# Side-chain swaps in a minibinder against myocilin

The target was myocilin, with this sequence: MQEEIQKQLEKLIEYNEKTNQEAILLGKLIQAENWLEAEEHQLGLQRELAVLQKEYEALKVAIGENNTLQQWQRTLTPAENVLINERKGLLLEKEAALRVSVQENQIKTEMQLAFSEHMVDVITGHHAETQAENNMMINETF

The starting binder had this sequence: DSPKRLRRFATYLALLVALVRALAQQAGLPSDDGEEGRREDREARREFREAVRRYLEAVADDAR

Modelled complex:
Amino acid sequence: MQEEIQKQLEKLIEYNEKTNQEAILLGKLIQAENWLEAEEHQLGLQRELAVLQKEYEALKVAIGENNTLQQWQRTLTPAENVLINERKGLLLEKEAALRVSVQENQIKTEMQLAFSEHMVDVITGHHAETQAENNMMINETF
Amino acid sequence: DSPKRLRRFATYLALLVALVRALAQQAGLPSDDGEEGRREDREARREFREAVRRYLEAVADDAR
Repeated sequence: MQEEIQKQLEKLIEYNEKTNQEAILLGKLIQAENWLEAEEHQLGLQRELAVLQKEYEALKVAIGENNTLQQWQRTLTPAENVLINERKGLLLEKEAALRVSVQENQIKTEMQLAFSEHMVDVITGHHAETQAENNMMINETF
Repeated sequence: DSPKRLRRFATYLALLVALVRALAQQAGLPSDDGEEGRREDREARREFREAVRRYLEAVADDAR
């Protein structure tokens, strides 16, 4: 049982890391404004997240659906818990890295959206949203 | 329409962040099982539902 949970944590670490690599690649496509490839890559990310969801569900079943991982760990020896806690720490790092990468991608997309909307406003003579958007465009020179 | 596609894309990426957080909370990984842990779980679930709502609205706007 402890070995099964350890292996499931290792899978989660691996899948979060793979997903983060894909999120980083997506960020490069967004920055290059390669929207066709970015959209195709986003679909791949959806599939990776479905895999992650299934692996988190499998972990929940393995520890007992009424338990948290922390509660399940109370059944382990201190030596066994060292091994589990090492995996928990690494998993949290990989999850945080993925969240950062996706947040950065979101910011890149929002900046490009604000710039696109500003250019429409210039063409149409509509100026209502320009002050915040102007600050962002100064940082994204052509 | 590029502005609507960019907005849908941005809201989808926010949904991914919220989903990852909710999945971690479901497994009890980032917090203990006390009061703070329950509060964090409720917050993560709330944020996920909000992200889903925003994404669905963006998809609907993009389809118009």

Every structure and effect described here came from comparing computer predictions of the complex, and none was measured.

## A27I

The first design replaced A27, on the binder's first helix, with isoleucine. The alanine had offered only a backbone hydrogen bond to target L69. The calculation strongly favored the swap, and this design became the reference, the best so far and the basis for the next swap. Isoleucine kept the bond and nestled against target Y56, L59, K60 and I63, probably filling a hydrophobic patch beyond alanine's reach.

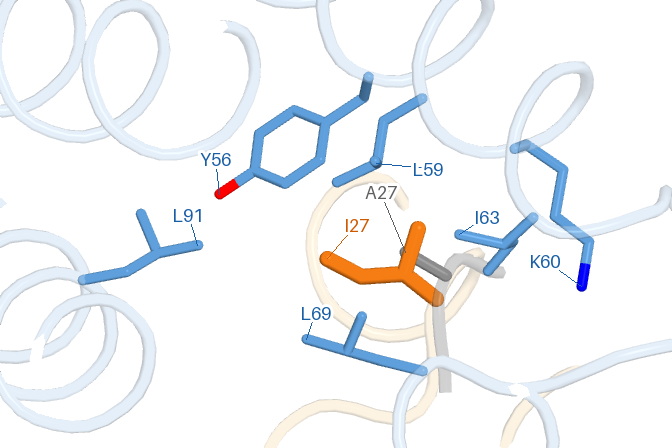
Binder swap A27I, with the old side chain in gray, the new one in orange, and target Y56, L59, K60, I63 and L69 in blue. Here and below, any dashes link polar atoms that lie close in one sampled model; a bond that most other predictions lack is treated as absent in the text.

## V20K

Two turns earlier on that helix, V20 rested against target L98 and R99. With lysine there, the predicted effect was strongly negative. The lysine could not be placed with confidence, so any explanation was tentative, but a partly buried positive charge beside target R99 would likely be costly.

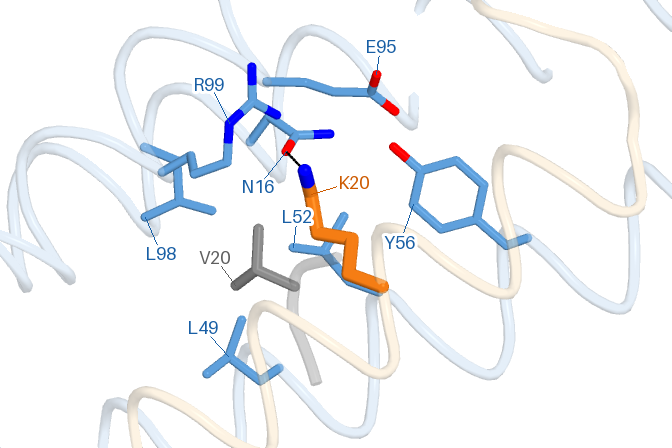
Binder swap V20K, with target residues including E95, L98 and R99.

## S31D

In the binder loop after the helix, S31 only grazed target Q70. Swapping it for aspartate had a neutral predicted effect, and the reference stood. Aspartate met target Q70 and formed a salt bridge with target K88, but binder Y12 and D33 lost contacts, which may have offset the gain.

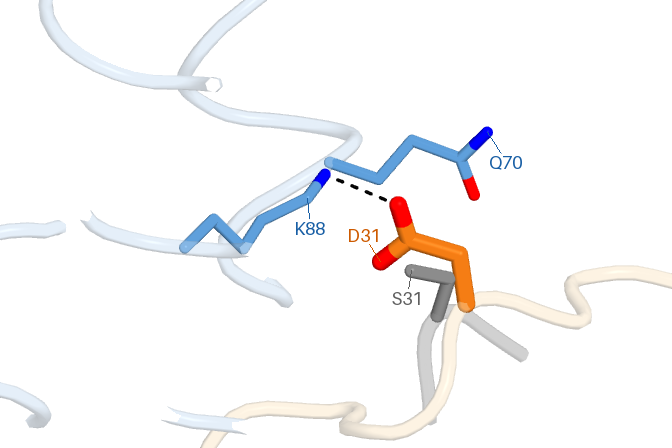
Binder swap S31D beside target Q70 and K88.

## D33L

Leucine next replaced the loop's D33, which had touched target T68 and Q71 and formed a salt bridge with target R74. The calculation disfavored this design. Leucine found no stable partner on the target, suggesting that this polar site suited a carboxylate better than a hydrocarbon.

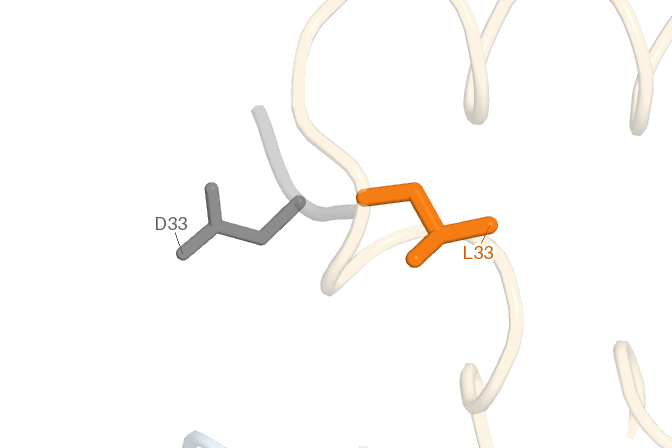
Binder swap D33L, with the old binder overlaid on the new pose and no target residue near enough to draw.

## L16M

Back on the first helix, L16 lay against target L45 and L49, and this design made it methionine. The calculation was indifferent, so leucine stayed. Methionine touched the same residues, as seemed reasonable for a nonpolar side chain of similar bulk.

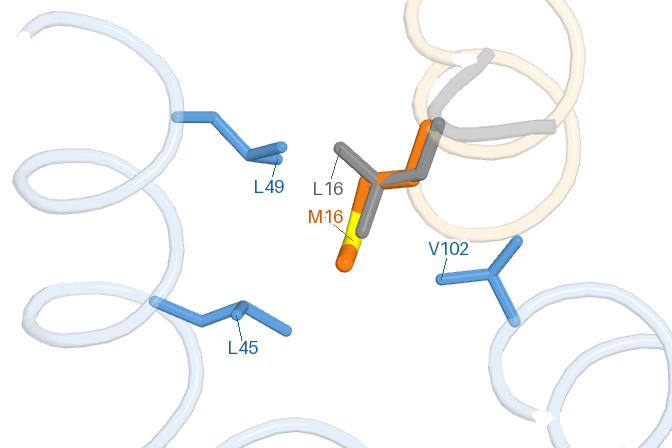
Binder swap L16M near target L45, L49 and V102.

## L16A

The same leucine, still against target L45 and L49, was then cut back to alanine. The predicted effect was large and positive, making this the new reference. Alanine only brushed target L49 and V102, but binder L13, V20 and I27 gained contacts with target V102, E95 and L69, respectively, while some others were lost. Less bulk here may have let the helix settle more comfortably than leucine or methionine allowed.

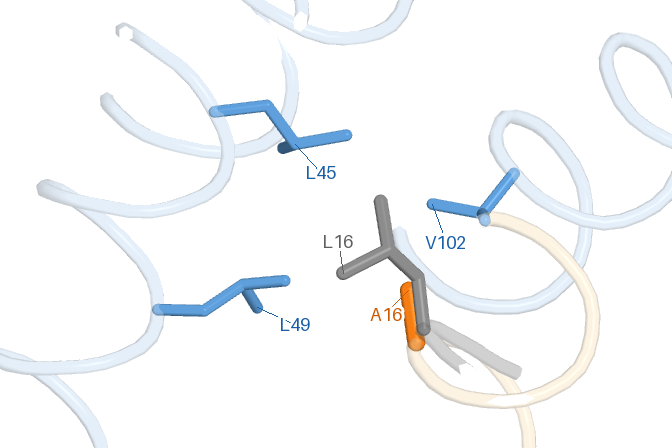
Binder swap L16A near target L45, L49 and V102.

## Q26D

Near the helix's end, Q26 made a hydrogen bond through the backbone with target K60. An aspartate here came out neutral in the calculation and was not kept. It retained the bond, which probably did not depend on the binder's side chain, and added contact with that lysine to no evident benefit.

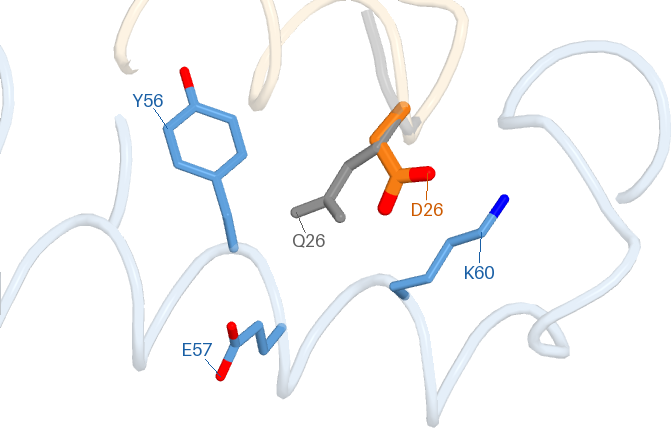
Binder swap Q26D with target Y56, E57 and K60.

## V17T

In mid-helix, V17 sat against target V102 and Q103. It was swapped for threonine, which has a similar shape but carries a hydroxyl. This design was strongly disfavored by the calculation. Threonine still met target Q103 and hydrogen-bonded to target Q106, but both it and binder L13 lost touch with target V102. The new bond perhaps could not repay the cost of a polar group beside a nonpolar surface.

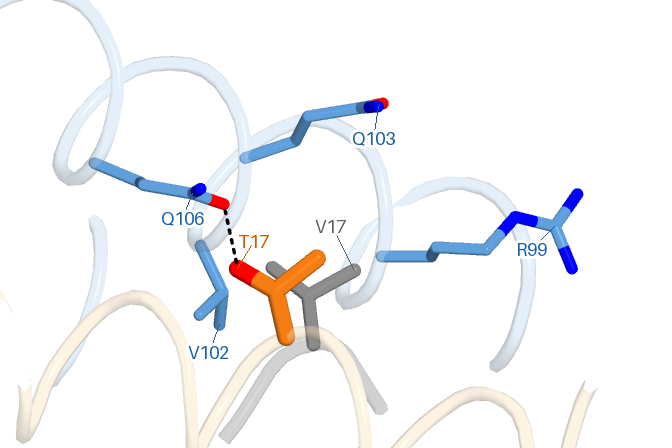
Binder swap V17T with target R99, V102, Q103 and Q106.

## A14T

Threonine was also tried a turn earlier, at binder A14, which scarcely reached target Q106. The predicted effect was negative. A hydrogen bond to that glutamine appeared, while binder I27 lost side-chain contact with target L69 and binder D33 lost its backbone bond to target Q70. The local gain may have nudged the binder out of register farther along.

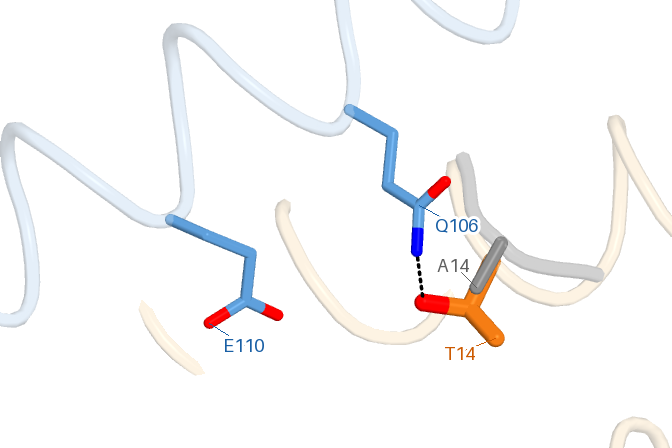
Binder swap A14T near target Q106 and E110.

## I27A

This design returned binder I27, then touching target Y56, L59, K60 and L69, to alanine. The calculation disfavored it by a wide margin, so isoleucine stayed. Only the backbone bond to target L69 survived at this position, supporting the idea that the side chain's hydrophobic contacts mattered with or without L16A.

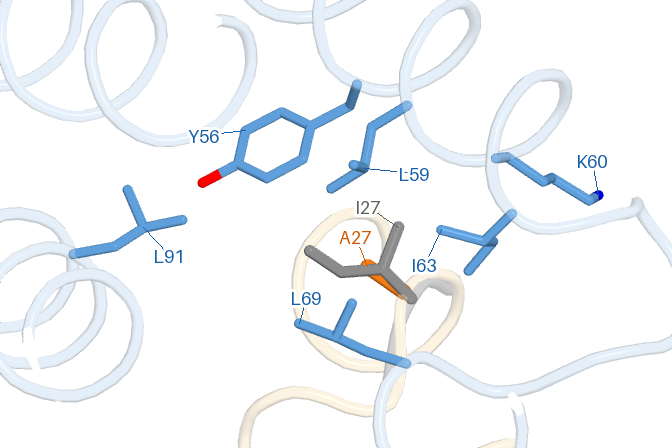
Binder swap I27A with target Y56, L59, K60, I63 and L69.

## D1M

At the binder's N-terminus, methionine replaced D1, which had been close to the likewise negative target E39. The swap was favored by the calculation and joined the reference. Methionine lay against target W35 and E39, and binder F9 gained a backbone hydrogen bond with target Q42. Relief of charge repulsion and new nonpolar contact could both have contributed.

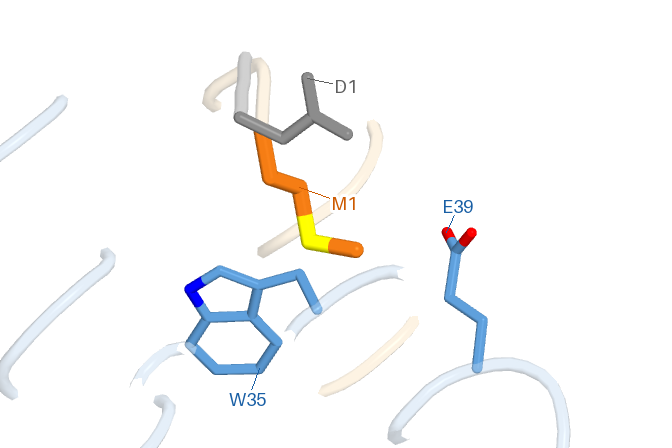
Binder swap D1M beside target W35 and E39.

## L13V

On the first helix, L13 contacted target V102, N105 and Q106. Shortening it to valine had a negative predicted effect. Valine kept target N105 and Q106 but fell short of V102, and binder F9 lost its new hydrogen bond. Leucine's length and shape apparently fitted this site better.

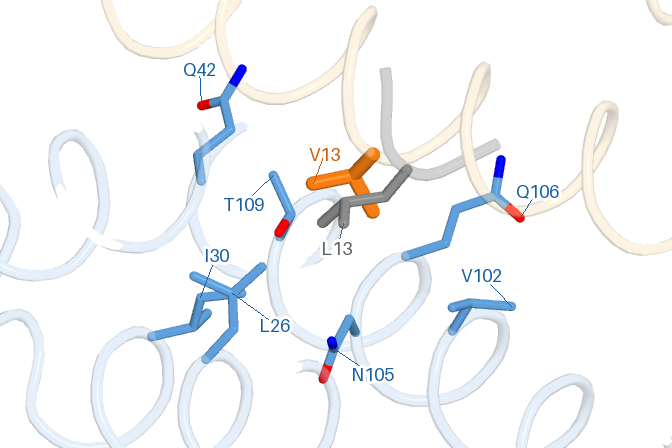
Binder swap L13V, with target residues including V102, N105 and Q106.

## P30I

Binder P30, in the loop, made only glancing contact with target L92 before being swapped for isoleucine. The calculation showed no real preference, and proline remained. Isoleucine skimmed target L92 and E95, probably burying too little surface to matter.

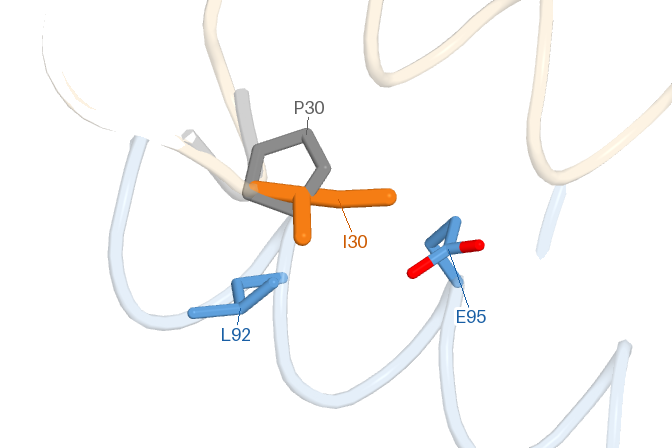
Binder swap P30I near target L92 and E95.

## V17A

Alanine then replaced binder V17, the neighbor of target V102 and Q103. The predicted effect was neutral, leaving the reference unchanged. Alanine made only faint contact with target R99, V102 and Q103. Taken with the threonine design, this suggested that the position tolerated lost bulk much better than added polarity.

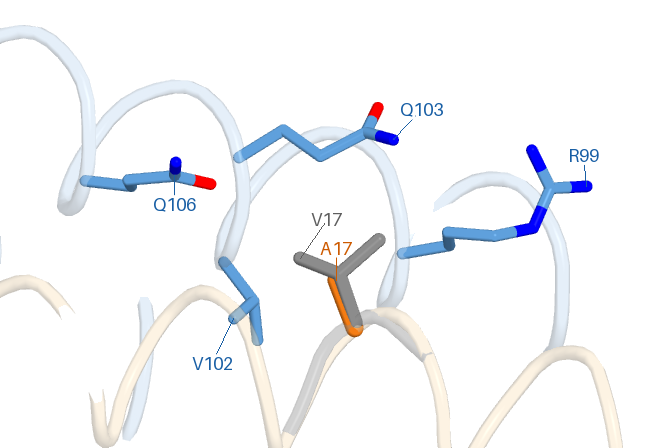
Binder swap V17A with target R99, V102, Q103 and Q106.

## L13H

Binder L13, lying against target V102, N105 and Q106, was next changed to histidine. The calculation disfavored the swap. Histidine reached the same residues, but binder F9 lost its bond to target Q42, and binder L29 slipped from target K88 and L92. Like valine, the flat, polar ring seemed unable to reproduce leucine's fit.

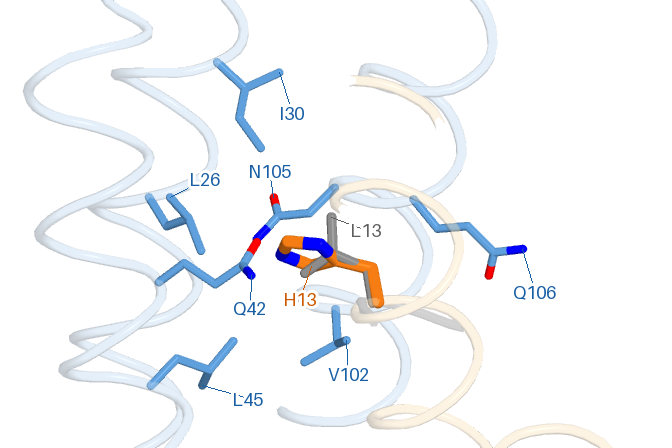
Binder swap L13H, with target residues including Q42, V102, N105 and Q106.

## R5K

Early in the first helix, R5 formed a salt bridge with target E39. With lysine in its place, the predicted effect was negligible, and arginine was retained. Lysine hardly reached the glutamate, so the bridge perhaps contributed little, or a nearby positive charge sufficed.

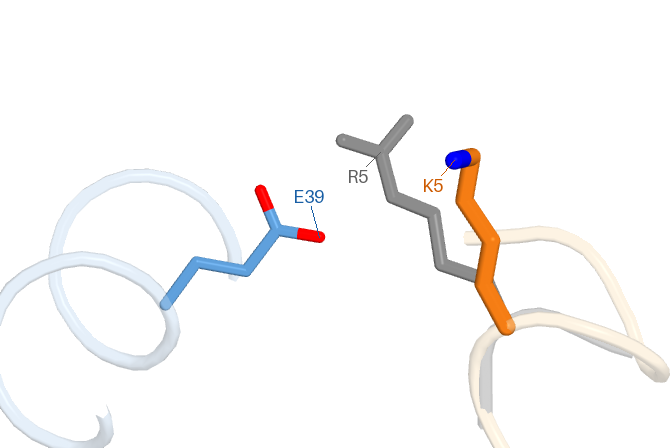
Binder swap R5K beside target E39.

## D32T

In the binder loop, threonine replaced D32, which lightly touched target Q70. The calculation neither favored nor disfavored it, and the reference held. Threonine's contact was just as light, and although binder D33 lost its backbone bond to target Q70 and its contact with target Q71, those losses carried no apparent cost.

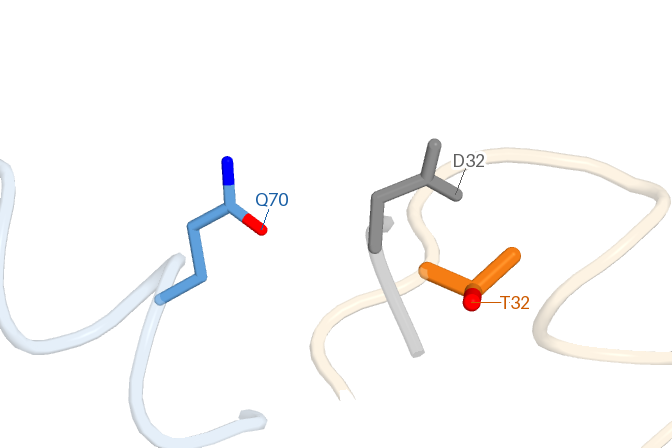
Binder swap D32T near target Q70.

## D1M/L16A/A27I

The best design overall carried D1M/L16A/A27I. The calculation strongly favored it over the start, and its interface was predicted with confidence.

Its sequence was: MSPKRLRRFATYLALAVALVRALAQQIGLPSDDGEEGRREDREARREFREAVRRYLEAVADDAR

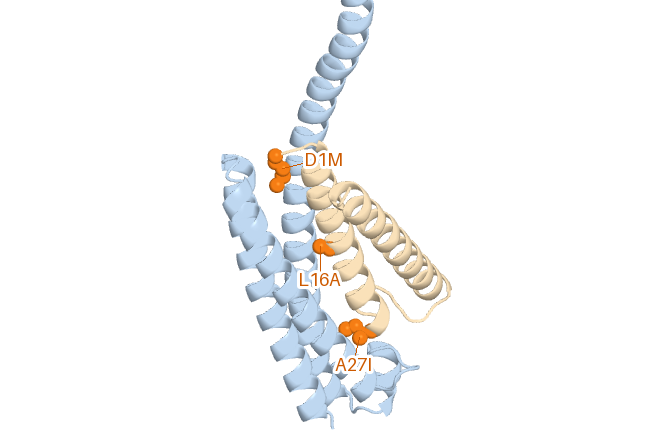
The whole final complex, with the target in pale blue, the binder in pale orange and the D1M/L16A/A27I side chains as orange spheres.

What the predictions favored against myocilin was a mostly nonpolar helix face, with bulk matched to each site. On the binder, that meant isoleucine at 27 for the patch around target Y56, L59 and I63, leucine at 13, and a small alanine at 16. Valine suited position 20, either valine or alanine suited 17, and methionine at 1 was preferred to an acid beside target W35 and E39. In the loop, aspartate at 33 supplied a partner for target R74. Binder L6, F9, Y12, L23 and L29 also lined the modelled interface, though no swap tested them.

The predictions argued against lysine at binder position 20, threonine at 14 or 17, valine or histidine at 13, alanine at 27 and leucine at 33. Swaps at 5, 26 and 30 through 32 made little difference. An added hydrogen bond or salt bridge was no guarantee of better predicted binding, which appeared to depend more on how the whole helix fitted the target.